Target, the bacterial UPF0102 protein GXX38_01340: MSKNFFGRYGESLAEGFLKQKGYKIVDRNYRCKYGEIDLIAYDKKCLVFIEVKTRSSLAFSYPSEAITGLKKRKIIQTSLNYIKEKGLKDVNCRFDVISIVSSPQQLPGNELIELIKGAFDSTSCGYYL

Starting design, a 63-residue minibinder: MSKLEKIKKDFKEDLEEFMEEEGLEDNPEGKAILFLIKKASNPKDLAKVKAKMYAFFEKYGKR

The site comprises the target's N-terminal loop (M1, K3, F5, F6), the helix that follows (G7, R8, Y9, S12), loop residue S56, and a stretch from strand residue S102 through a loop to E111. The binder faces it with helices 1 and 3. All structures and outcomes here are computed predictions, and none has been checked by experiment.

The first step is F57I, in binder helix 3. Against the starting design, the variant loses on predicted affinity. F57 lies against target F5 and F6, whereas isoleucine reaches only F5. Binder D14 gains a salt bridge to target R8, but this apparently does not make up for the lost aromatic contact.

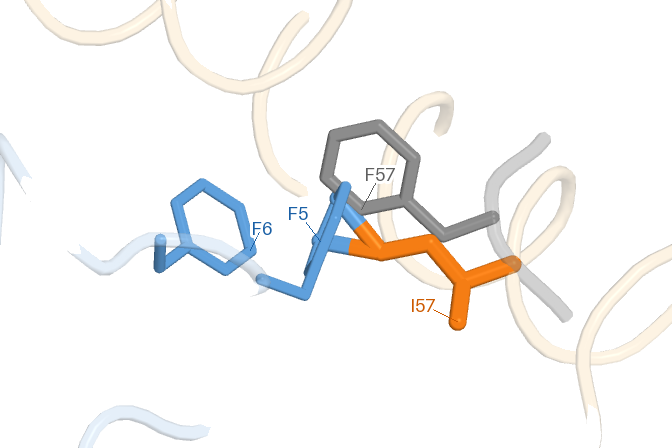
F57I beside target F5 and F6, with the old side chain gray, the new one orange and target residues blue. Dashes in these pictures mark polar contacts in a single prediction; the description keeps to bonds found in a majority of the models.

As a result of K50M, also in helix 3, predicted affinity decreases sharply. K50 forms hydrogen bonds to target S102 and the backbone of S103 and Q106, plus a salt bridge to E111. Methionine has similar length but no charged amine, which probably explains why the variant cannot be placed reliably on the target.

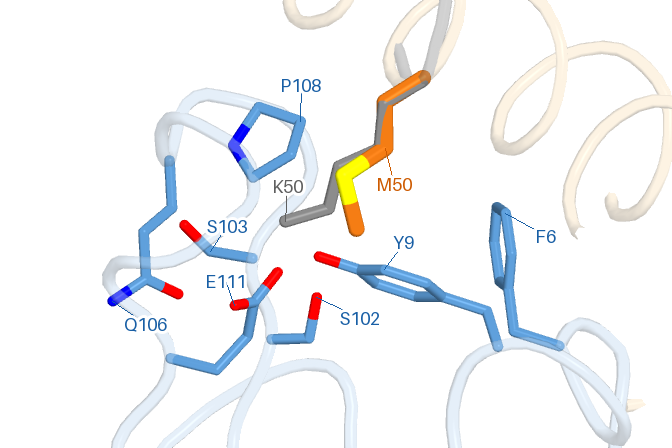
K50M laid onto the earlier design's pose, near target S102, S103, Q106 and E111.

The binder carrying Y54F, one turn further along, is predicted to outperform the starting design. Y54 contacts target F6 and P104 and hydrogen-bonds to the backbone of S102. Phenylalanine gives up that bond but keeps both contacts and adds target S56, S102 and S103, suggesting that the ring seats better without its hydroxyl. This variant becomes the working design.

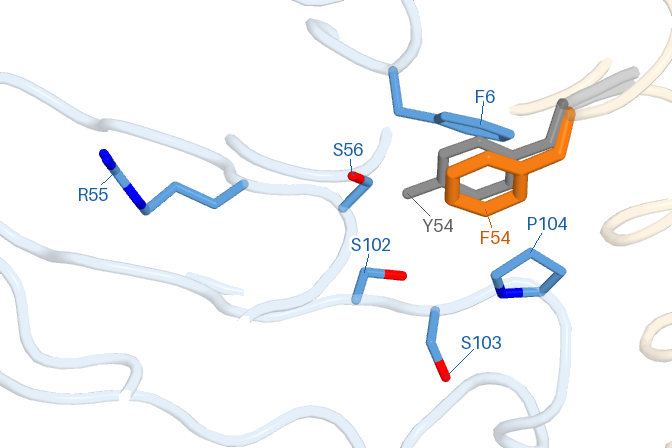
Y54F among target F6, S56, S102, S103 and P104.

P43K, compared with the working design, is predicted to preserve affinity. In this helix 3 position, proline and lysine alike only graze target L107 and P108, so the added charge seems to find no partner. Binder F11 loses contact with target P108 at no evident cost. The mutation is not kept.

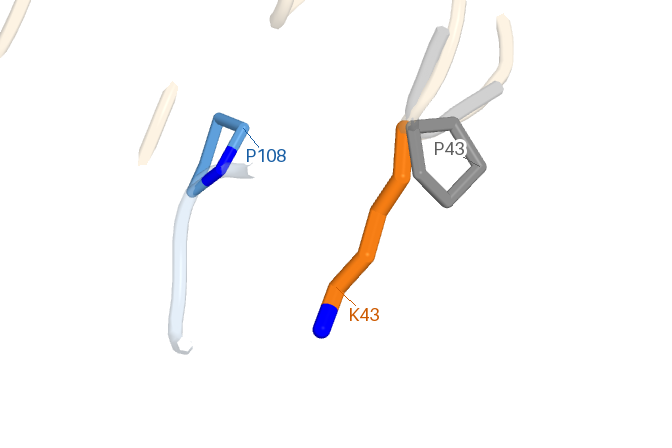
P43K near target P108.

Against the working design, the K50Y variant loses heavily on predicted affinity and yields no dependable model of the complex. Tyrosine can donate a hydrogen bond, but its rigid, neutral ring is unlikely to reproduce the lysine's links to target S102, S103, Q106 and E111.

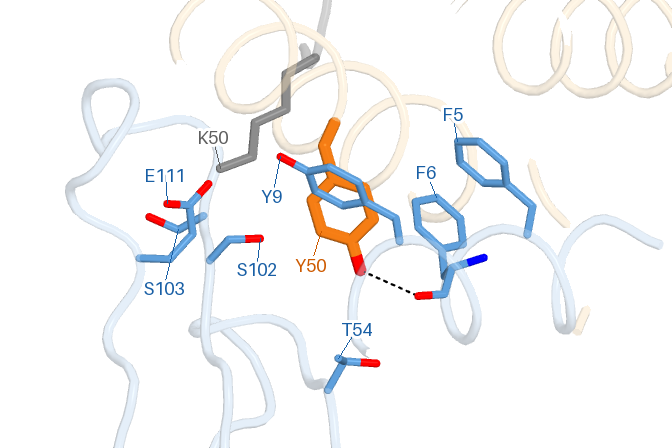
K50Y with target F6, Y9, S102, S103 and E111.

As a result of D10G, in helix 1, computed affinity falls steeply. D10 rests on target R8 and Y9 and hydrogen-bonds to S12. Glycine loses that bond and scarcely reaches R8 or Y9, while binder E13 keeps contact with R8 but no longer forms a salt bridge. Glycine's flexibility may also weaken the helix.

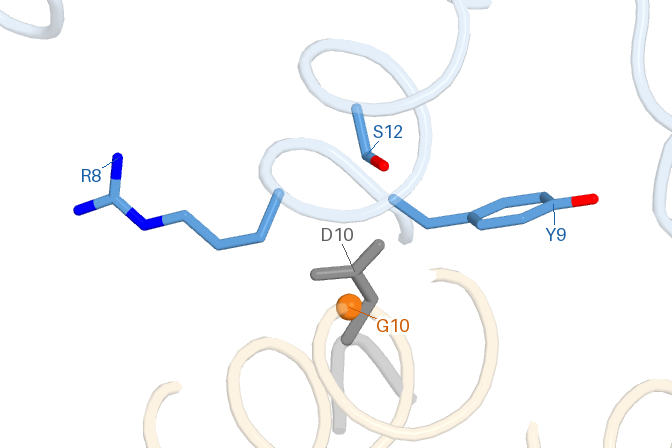
D10G beside target R8, Y9 and S12.

The binder carrying F54A is predicted to underperform the working design by a wide margin, and its placement becomes uncertain. A methyl group cannot fill the space between target F6, S56 and S102 to P104. Taken with Y54F, this suggests that the ring is the valuable part of residue 54.

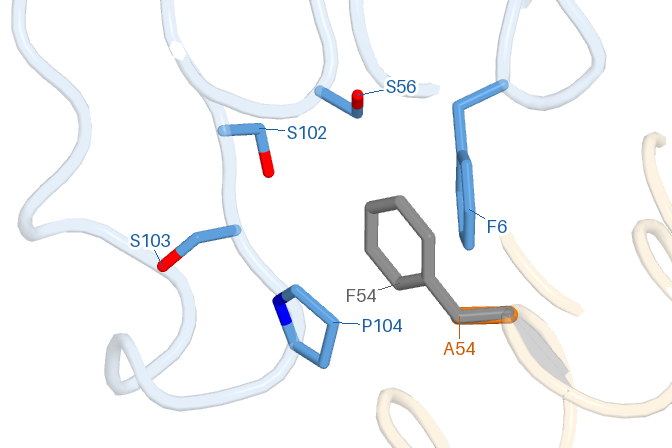
F54A laid onto the earlier design's pose, among target F6, S56 and S102 to P104.

D14A, in helix 1, is predicted to reduce affinity greatly, with no convincing bound arrangement. D14 contacts target F6 and R8 and hydrogen-bonds to the backbone of G7, R8 and Y9. Amide groups at the start of a helix lack their usual partners, so a carboxylate suits them well. Alanine offers them no side-chain acceptor.

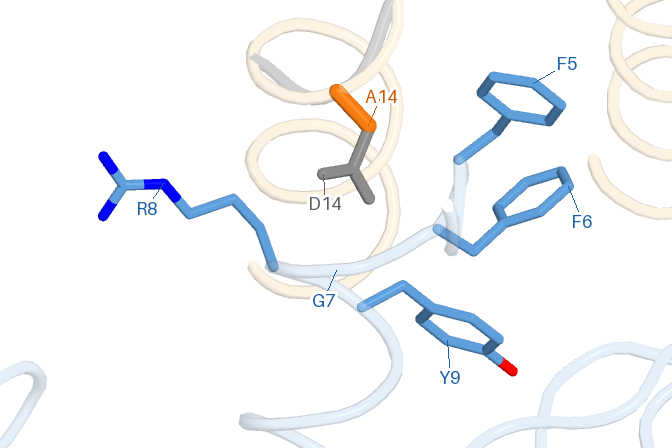
D14A laid onto the earlier design's pose, next to target F6, G7, R8 and Y9.

Against the working design, the A51V variant ties on predicted affinity. In helix 3, valine turns alanine's marginal contact with target P104 into proper packing, but the added surface seems too small to matter. A51 stays.

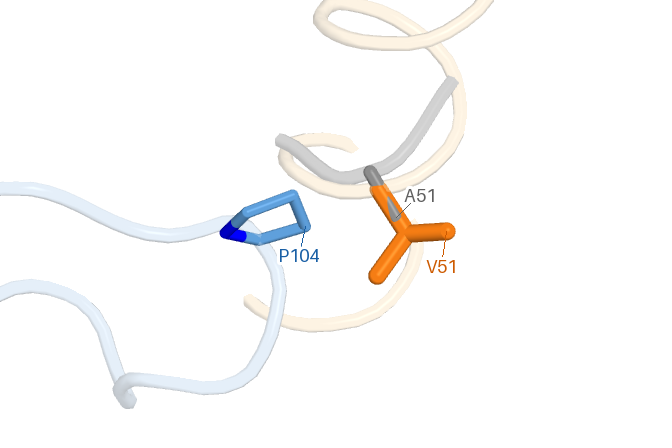
A51V beside target P104.

As a result of D10Y, modelled affinity decreases. Tyrosine lies against target R8, Y9 and S12 but lacks the aspartate's hydrogen bond to S12. The penalty is milder than with glycine, so packing appears to cover part of this position's role.

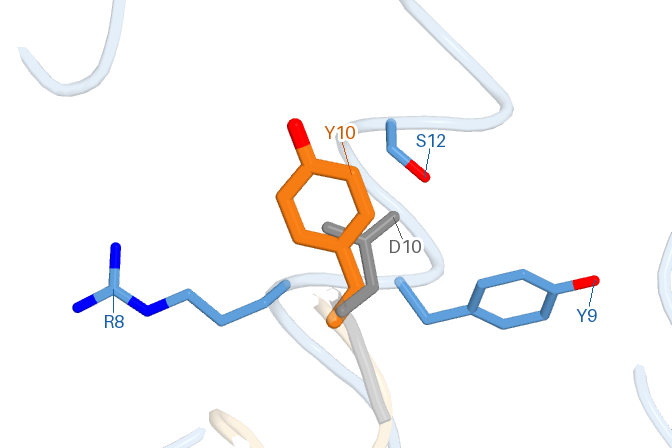
D10Y against target R8, Y9 and S12.

The binder carrying F11T, in helix 1, is expected to bind far more weakly than the working design. F11 nestles among target F6, Y9 and P108, bridging the two main segments of the site. Small, polar threonine probably leaves this hydrophobic patch unfilled, and no reliable complex emerges.

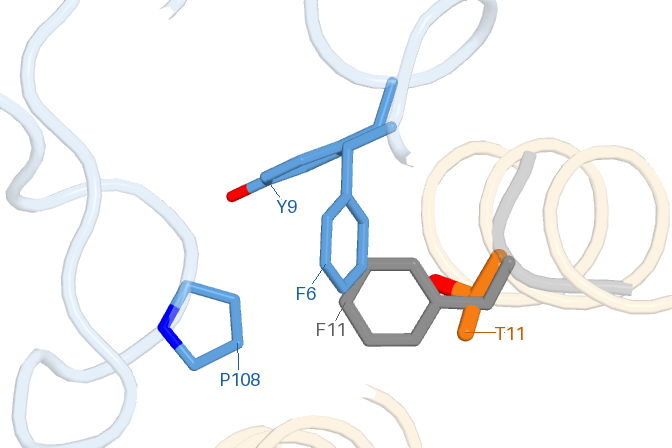
F11T laid onto the earlier design's pose, among target F6, Y9 and P108.

E17D, further along helix 1, is predicted to leave affinity about the same. Aspartate forms a salt bridge with target R8, which E17 only brushes in this comparison, and binder E13 gains packing against R8. Glutamate makes the same bridge in other models, so the two acids may be interchangeable. E17 is retained.

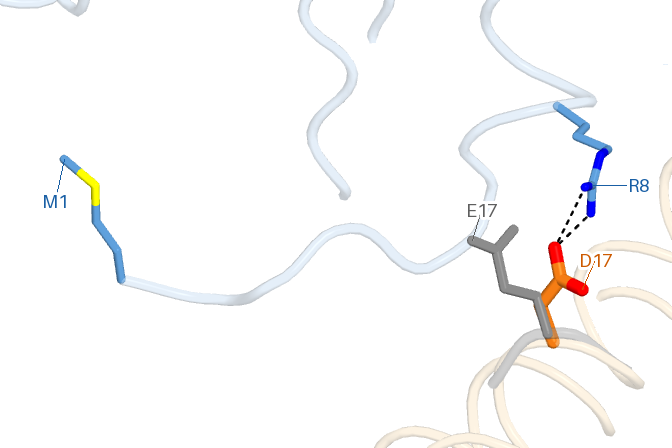
E17D with target M1 and R8.

Against the working design, the F18L variant loses on predicted affinity. F18, in helix 1, presses against target F5, which leucine hardly reaches. As at binder position 57, a smaller aliphatic group seems a poor substitute for a ring beside the target's phenylalanines.

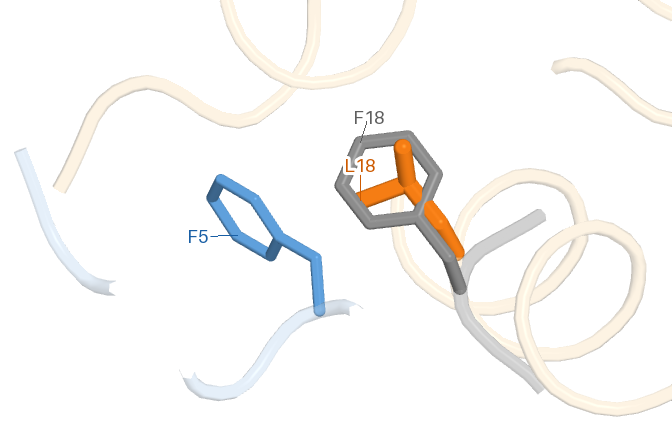
F18L beside target F5.

As a result of G61Y, near the end of helix 3, predicted affinity increases. Glycine makes only glancing contact with target F5, whereas tyrosine packs against both F5 and K3. The gain plausibly comes from covering more of the target's N-terminal loop. The working design now carries Y54F and G61Y.

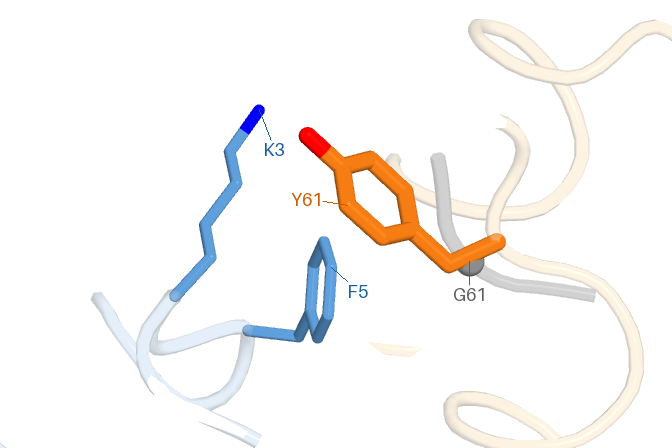
G61Y against target K3 and F5.

The binder carrying K6N, in helix 1, underperforms this working design in predicted binding. Binder K6 only skims target S12, and asparagine makes no consistent contact. So small a change does not explain the result, although asparagine's lower helix propensity could contribute.

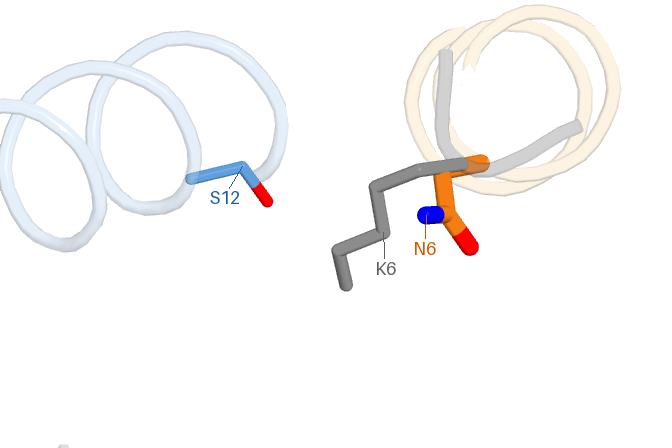
Binder K6N near target S12.

K50I, compared with the working design, is predicted to reduce affinity severely, leaving no trustworthy binding geometry. K50 here touches target F6 as well as bonding to S102, S103, Q106 and E111. Isoleucine could offer only hydrophobic contact. Like methionine and tyrosine, it lacks the positive amine that this position appears to need.

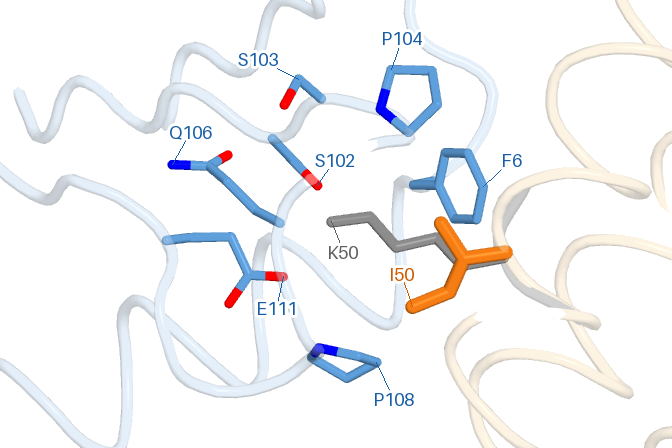
K50I laid onto the earlier design's pose, near target F6, S102, S103, Q106 and E111.

Against the working design, the D10A variant loses on predicted affinity. Alanine still contacts target R8 and Y9 but cannot bond to S12. Binder E17 also loses its salt bridge to R8, and binder K6 sits near the like charge of target K19, while binder K50 gains contact with target P108. Across this position's variants, losing the S12 bond seems costly, and losing the packing too seems costlier.

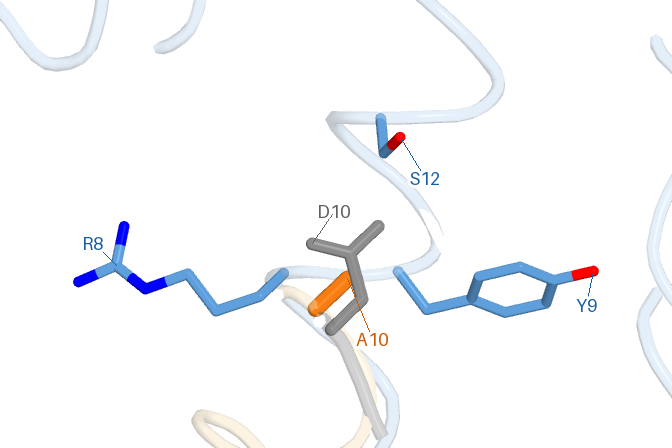
D10A beside target R8, Y9 and S12.

As a result of A47G, in helix 3, computed affinity increases. Alanine lightly touches target P104, L107 and P108, and glycine just the latter two. Binder K50 gains packing against P108, perhaps because the loop has more room. However, that contact also appears with D10A, so the cause remains unclear. A47G joins the working design.

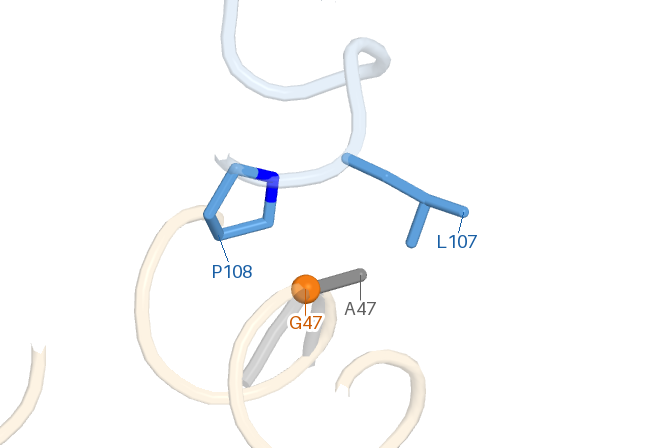
A47G near target L107 and P108.

The binder carrying D14V is predicted to fall far short of the working design, and its position on the target is unresolved. Valine is closer to aspartate in size than alanine is, yet it likewise cannot accept hydrogen bonds from the backbone of target G7, R8 and Y9. Those bonds are probably what both variants miss.

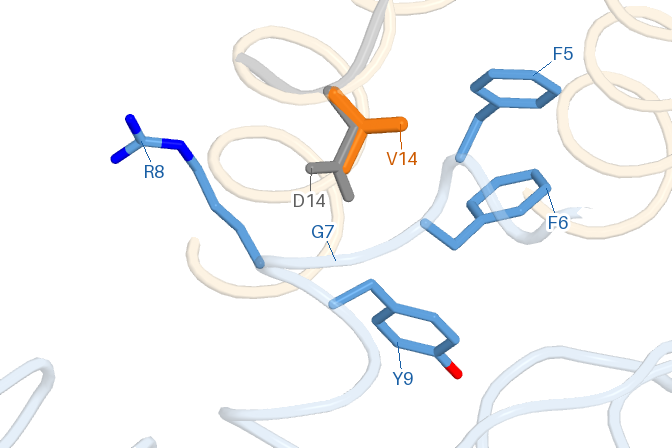
D14V laid onto the earlier design's pose, next to target F6, G7, R8 and Y9.

The best design overall carries A47G, Y54F and G61Y. It is predicted to bind far better than the starting design, with a confidently modelled interface.

Final sequence: MSKLEKIKKDFKEDLEEFMEEEGLEDNPEGKAILFLIKKASNPKDLGKVKAKMFAFFEKYYKR

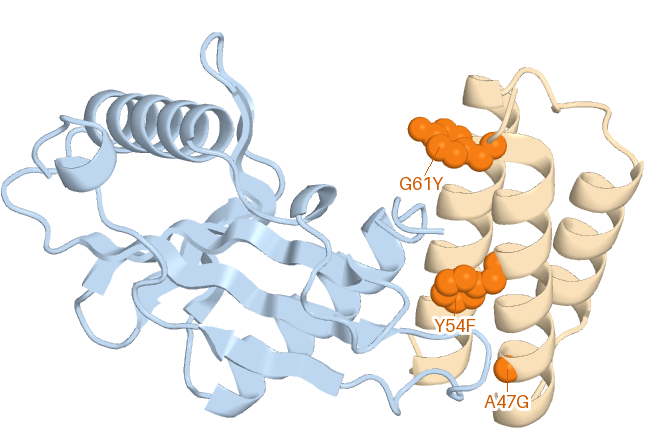
The final complex, with the target pale blue, the binder pale orange and side chains that differ from the start as orange spheres.

For this target, the predictions favor two polar anchors on the binder: aspartate at 14, capping the target helix at G7 to Y9, and lysine at 50, engaging target S102, S103, Q106 and E111. Aspartate at binder position 10 adds a useful bond to target S12, and either acid serves at 17, near target R8.

Around these anchors, the models favor aromatic rings. Binder F11 and F54 connect target F6 to the loop holding P104 and P108, while binder F18, F57 and Y61 surround target F5. Phenylalanine is preferred to tyrosine at binder position 54, glycine to alanine at 47, and lysine to asparagine at 6, whereas the mutations tried at 43 and 51 make little difference. The changes to avoid, by these predictions, are neutral replacements for either anchor, smaller side chains in place of the rings, and loss of the aspartate at 10, especially to glycine.